Engineer: A tryptophan on one of the target's helices meets the loop of our two-helix, 64-residue minibinder. The target is a phage gp6-like head-tail connector protein.
Target sequence: MKIAAQDLVPLATIKLHLRVEGDSEDTLIELYAESALAWALWYCDNPKLVEPGDFPASFKSALLLLIGHSYANREAIVTGTIAAELPLAVESLLWSSRDWYGPRDEVRV
Starting binder: SDLLKELEAAKQRVKDAANKIQDDVAKNRGRRGPSREDLEKLQEALAAFPKLHEKYQAEKAAQQ

Predicted structure:
């Protein structure tokens, strides 16, 4: 069974992080959450991440940052440059979840 | 009706791209994980959705 983003970061937790009230954006936020999970799984490329218990708190924090980044960038007006450290902070939080020492085909495309 | 259809299609493209990546990671057999192309498809699909969503919400509100 596939992991749903809500199994890792419930919608209510995401909305608290984003400081969003009401439910009119729930579909949009859920898509950002699923997309953030897919990106993080792409980055980690770790087949040992199977059940919710396999995901450390740092992975869940990275998801919240990714969701926040997507949510902030959906607006028509950007009030500043997207912070360069956001990608770095996300990668730092995902470090322990990457498959550094397992068997792996070295060819990636 | 066309806008709702476009919105539903855009939503499904995001879900399909995300599912492809998750499936590839889960089935990693030591040779390939998900490609950068798969990530680009996800990002492209996600970029299209918010603008359509805003337009649809504005239409439902009748006036902006």
């Amino acid at each position: 069974m596939k992991i749903a983003a809500q199994d890792l970061v419930p919608l209510a937790t995401i909305k608290l992080h984003l400081r969003v009230e009401g439910d009119s954006e729930d579909t949009l936020i859920e898509l950002y959450a699923e997309s953030a999970l897919a990106w993080a799984l792409w980055y980690c490329d770790n087949p040992k991440l199977v059940e919710p218990g396999d995901f450390p708190a740092s992975f869940k924090s990275a998801l919240l940052l990714l969701i926040g980044h997507s949510y902030a960038n959906r607006e028509a007006i950007v009030t500043g440059t997207i912070a360069a450290e956001l990608p770095l902070a996300v990668e730092s939080l995902l470090w322990s979840s990457r498959d550094w020492y397992g068997p792996r085909d070295e060819v990636r495309v | 009706s066309d806008l709702l259809k476009e919105l539903e299609a855009a939503k499904q493209r995001v879900k399909d791209a995300a599912n492809k990546i998750q499936d590839d990671v889960a089935k990693n057999r030591g040779r390939r994980g998900p490609s950068r192309e798969d990530l680009e498809k996800l990002q492209e699909a996600l970029a299209a959705f918010p603008k359509l969503h805003e337009k649809y919400q504005a239409e439902k509100a009748a006036q902006q």

Analyst: That is target W42, which hydrogen-bonds to the backbone of binder P34 and S35. All the structures and effects here come from computational prediction, with nothing measured.

Engineer: The first round is A18L, in binder helix 1. The alanine only grazes target E34 and A38.

Analyst: Predicted binding is much weaker, and no reliable bound arrangement emerges. There is probably too little room for leucine against the target helix.

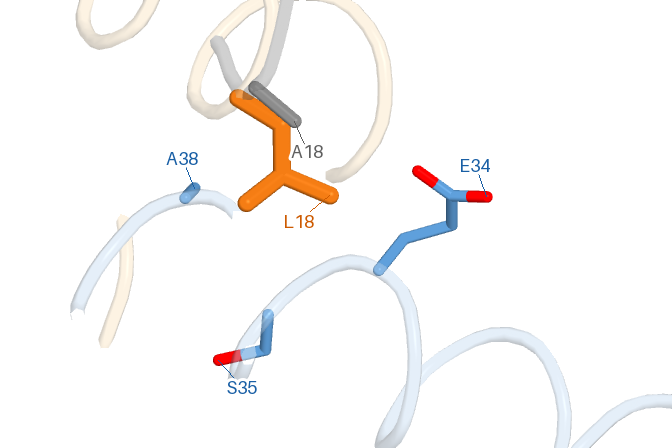
A18L near target E34, S35 and A38, with the old side chain gray, the new one orange and target residues blue. Here and below, any dashes link polar atoms that lie close in one sampled model; the description keeps to bonds found in a majority of the models.

Engineer: What about Q22V? This helix 1 glutamine lies against target K2, I3 and L41 and hydrogen-bonds to the I3 backbone.

Analyst: The mutation is computed to be strongly unfavorable, leaving the binder's placement uncertain. Valine is shorter and its side chain cannot hydrogen-bond, which may remove an anchor.

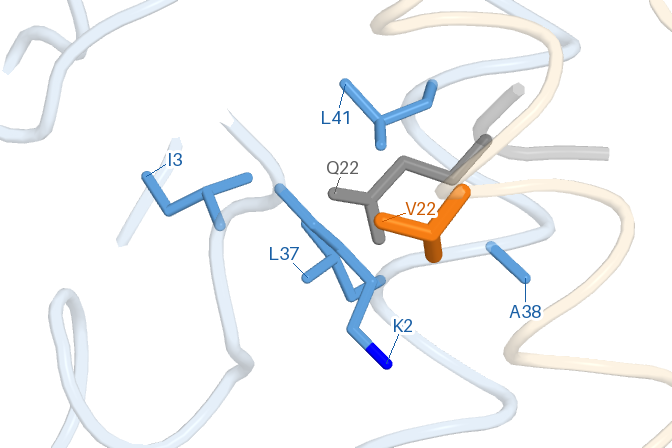
Q22V near target K2, I3 and L41.

Engineer: And K11R, where the helix 1 lysine rests on target L31?

Analyst: Predicted binding is essentially unchanged. Arginine also rests on L31, so either long side chain seems to serve. Lysine stays.

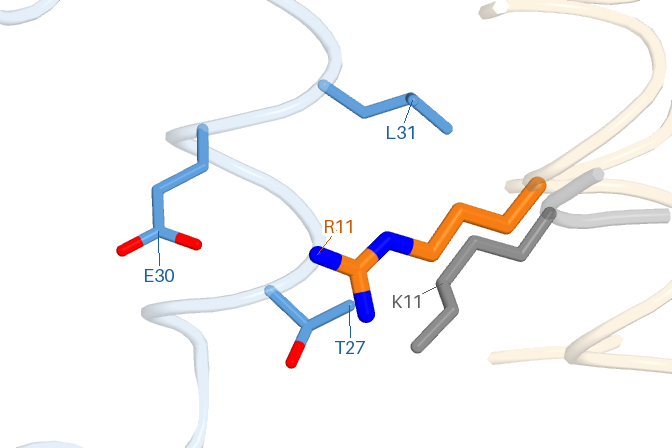
K11R near target T27, E30 and L31.

Engineer: E6Q removes a charge from helix 1, at a residue with no lasting target contact.

Analyst: Predicted binding holds level. Glutamine makes no lasting contact either, and the starting design remains the best so far.

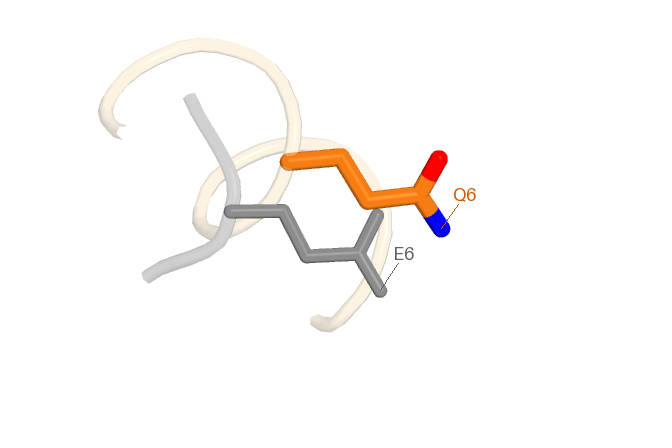
E6Q, with no target residue close enough to draw.

Engineer: Next come K15L and F49V together. K15, in helix 1, has no stable contact, while F49, in helix 2, covers target T27, L28 and L31.

Analyst: Predicted binding is stronger, and both mutations carry forward. L15 meets target L31 and E34, whereas V49 keeps only L31. The new hydrophobic contact may outweigh the lost ones, but the two effects cannot be separated.

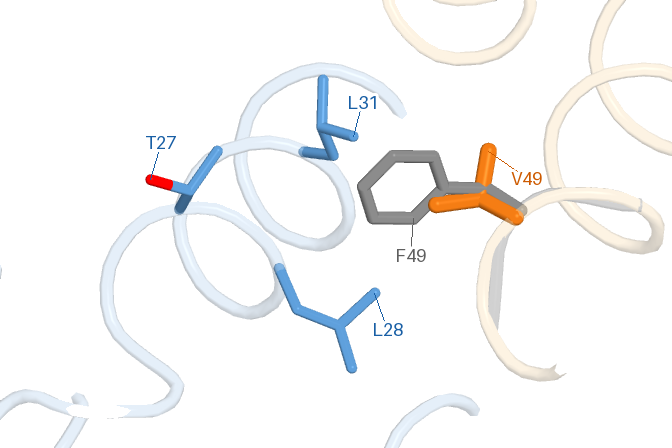
F49V near target T27, L28 and L31.

Engineer: What does V25W do? The valine, in helix 1, sits against target L41 and D45.

Analyst: It sharply reduces predicted binding, and the complex has no dependable pose. Tryptophan is likely too bulky here.

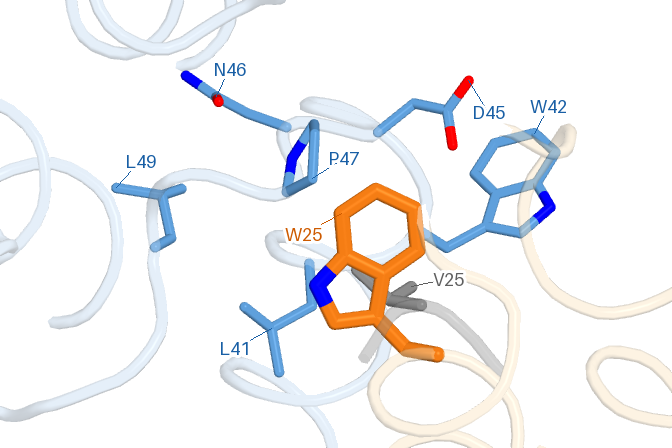
V25W near target L41, W42, D45 and P47.

Engineer: Now Q22Y with K51R. Q22 bonds to the target's I3 backbone and touches L41, and K51, in helix 2, has no consistent contact.

Analyst: Predicted binding is far weaker, again without a trustworthy pose. Losing the glutamine is the likelier cause, given Q22V, though K51R is not tested alone.

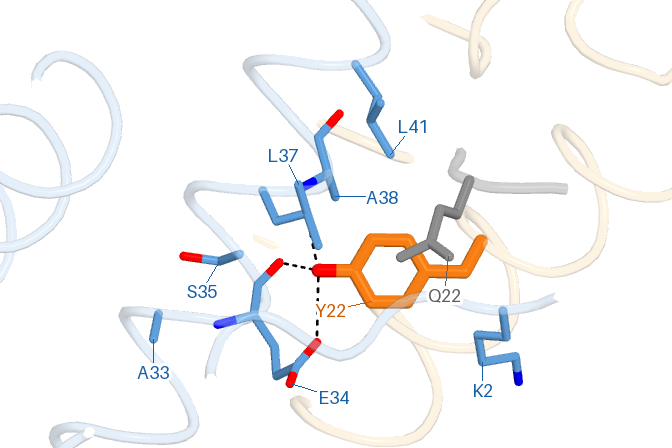
Q22Y near target K2, L37, A38 and L41.

Engineer: How does A26Y fare? This helix 1 alanine just brushes target P47.

Analyst: Predicted binding is improved, giving a new best design so far. Tyrosine lies against target P47 and L49 and hydrogen-bonds to the L49 backbone. It seems to reach a loop surface that alanine leaves uncovered.

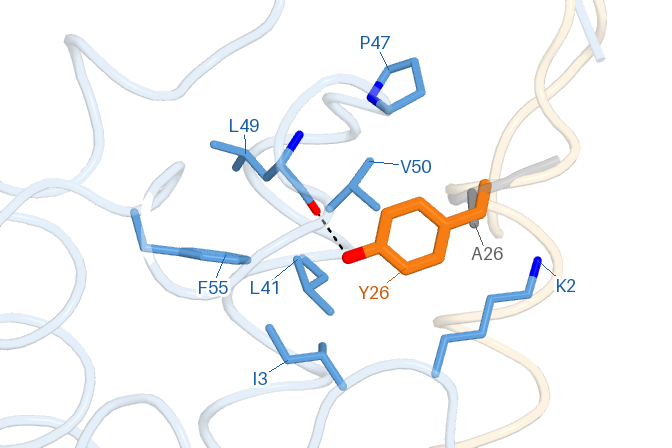
A26Y near target I3, L41, P47 and L49.

Engineer: Then Q22D with S35N. Q22 still holds target I3 and L41, and binder S35, in the loop, has its backbone bond to target W42.

Analyst: The pair is computed to be highly unfavorable. D22 touches only target K2, and N35 hardly reaches W42. Both hydrogen bonds disappear, so either mutation could be responsible. Aspartate is shorter than glutamine and lacks its donor group.

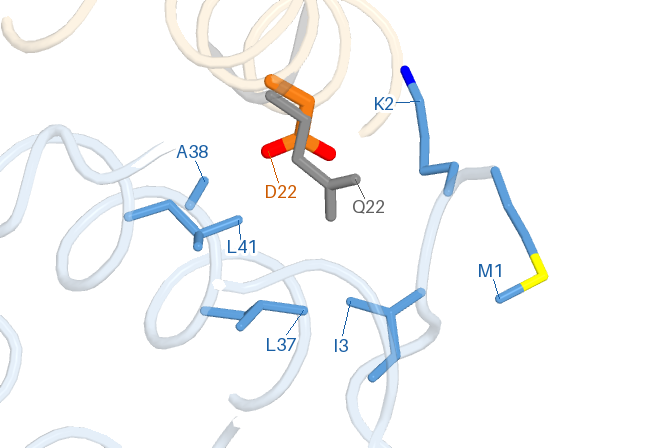
Q22D near target K2, I3 and L41.

Engineer: And V25F with R32W? V25 contacts target L41 and D45, while R32, in the loop, skims target R108.

Analyst: Predicted binding is greatly reduced. F25 adds target N46 and W32 meets target V107, but binder L15, V21's position, then still isoleucine, and Y26 lose target E34, W42 and P47 respectively. Binder V49 gains target L28. A ring at position 25 may displace the helix, consistent with V25W, although R32W could contribute.

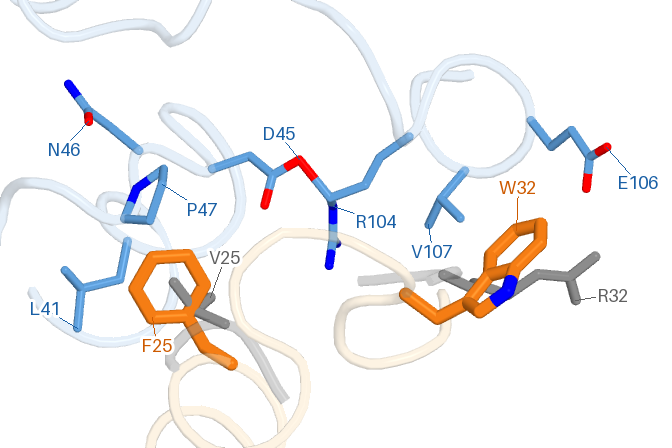
V25F and R32W near target L41, D45, N46 and V107.

Engineer: G30T replaces a loop glycine that is scarcely in contact with target V107 and R108.

Analyst: Predicted binding is stronger, so T30 is kept. It has no persistent contact itself, but binder R29 gains target P47 and binder P34 gains target D45. Threonine is less flexible than glycine and may settle the loop.

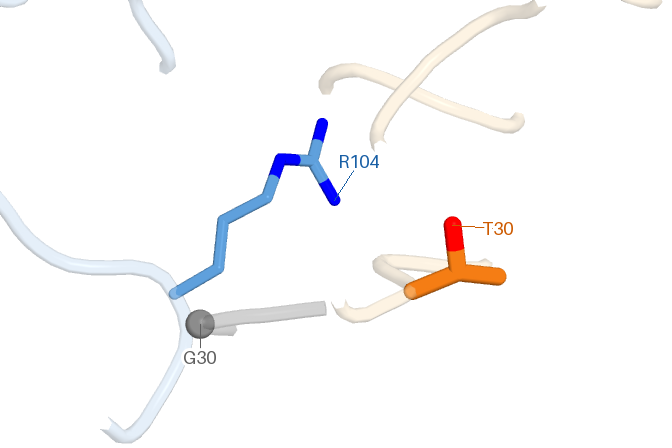
G30T near target R104, with the old binder laid onto the new pose.

Engineer: What of E54D, where the helix 2 glutamate touches target V78?

Analyst: There is little change in predicted binding. Aspartate forms a salt bridge with target R74, but other contacts come and go, perhaps offsetting it. E54 stays.

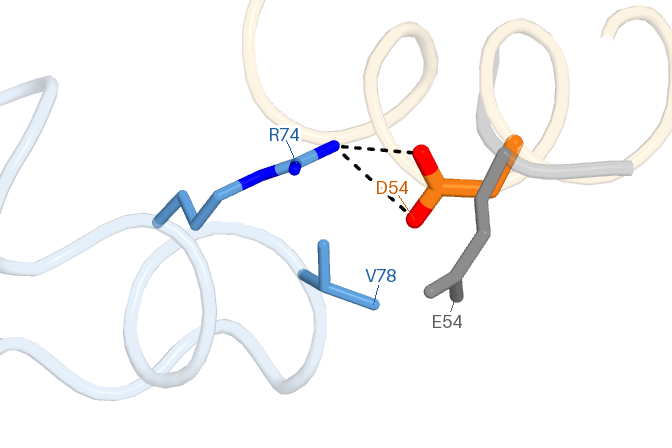
E54D near target R74 and V78.

Engineer: Now I21V with V49F. I21, in helix 1, contacts target A38 and W42, and V49 touches only target L31.

Analyst: Together they are computed to be favorable and join the best design so far. V21 keeps both contacts, and F49 again covers target T27, L28 and L31. Binder P50 takes over from H53 against L28. Fuller coverage of that patch may help, but neither mutation is isolated.

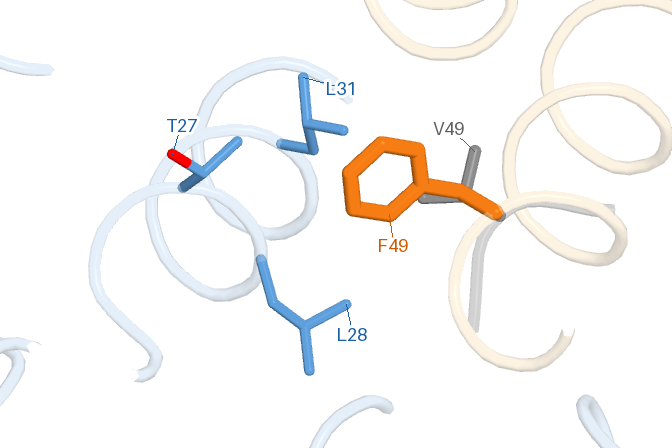
V49F near target T27, L28 and L31.

Engineer: What happens with Y26V? The tyrosine now touches target I3, L41, P47 and L49, and bonds to the L49 backbone.

Analyst: Predicted binding is much weaker. Valine makes no sustained contact, and binder V21, V25 and R29 each lose one. Like alanine, it seems too short to reach across this surface.

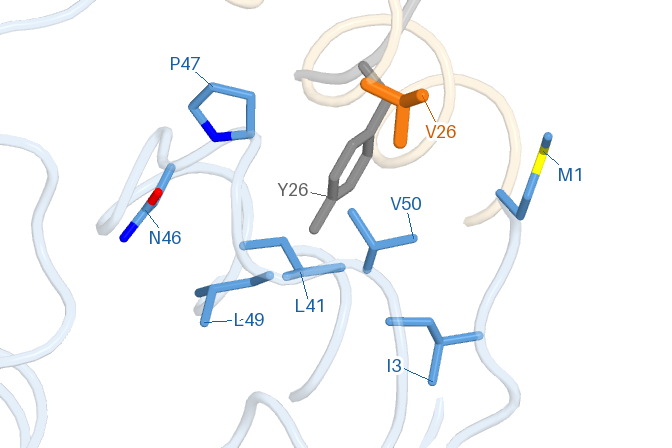
Y26V near target I3, L41, P47 and L49.

Engineer: And L39F? This helix 2 leucine leans on target W39 and W42.

Analyst: Predicted binding is reduced, so leucine stays. Phenylalanine touches the same tryptophans, leaving the drop unexplained by contacts. Its rigid ring may fit less well.

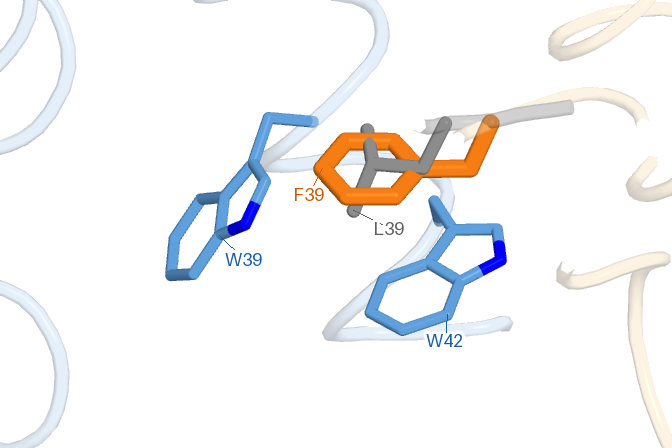
L39F near target W39 and W42.

Engineer: N19Y changes a helix 1 asparagine that makes only glancing contact with target K2.

Analyst: Predicted binding is about the same. Tyrosine rests on K2, apparently to little benefit, and is not kept.

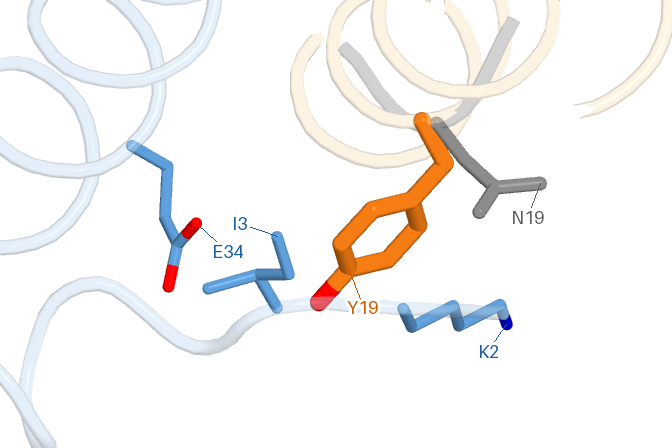
N19Y near target K2, I3 and E34.

Engineer: What about D24E with Q57L? D24, in helix 1, has a backbone hydrogen bond with target R104, and Q57, in helix 2, grazes target S24.

Analyst: Predicted binding is far weaker. E24 loses that bond, binder R29 loses R104, and binder V25 loses target D45, while L57 still only grazes S24. That points toward D24E disturbing the neighborhood of the loop, without establishing it.

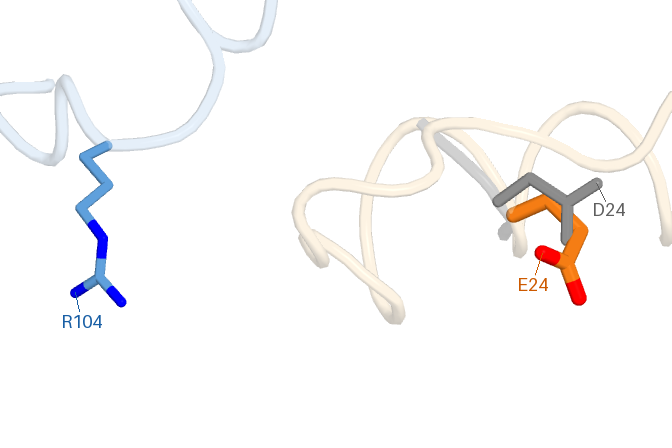
D24E near target R104.

Engineer: Which design is best overall?

Analyst: The one carrying K15L, I21V, A26Y and G30T, with F49 restored. Its predicted binding is much stronger than at the start, and its interface is modelled with confidence.
Final binder: SDLLKELEAAKQRVLDAANKVQDDVYKNRTRRGPSREDLEKLQEALAAFPKLHEKYQAEKAAQQ

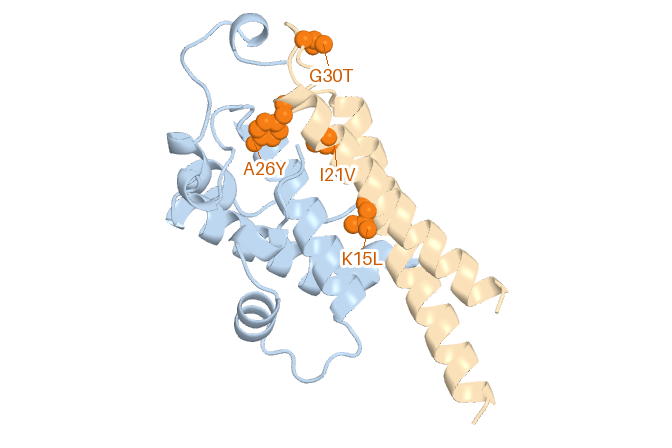
The final complex, with the target pale blue, the binder pale orange and side chains that differ from the start as orange spheres.

Engineer: So what does this target want from a binder?

Analyst: The predictions favor hydrophobic cover along its helices. Binder V14, L15, L46 and F49 gather around target L31, while binder V21 and L39 meet target W42, which also bonds to the binder's loop backbone. They favor glutamine at binder position 22 and tyrosine at 26, bonding to the target backbone at I3 and L49. Threonine is preferred to glycine at 30, and aspartate is the safer choice at 24. In the final model, both have backbone bonds with target R104, and binder R29 forms a salt bridge with target D45.

The predictions argue against added bulk at binder positions 18 and 25, a ring at 39, a small side chain at 26, and replacing Q22. The substitutions tried at 6, 11, 19 and 54 make little computed difference.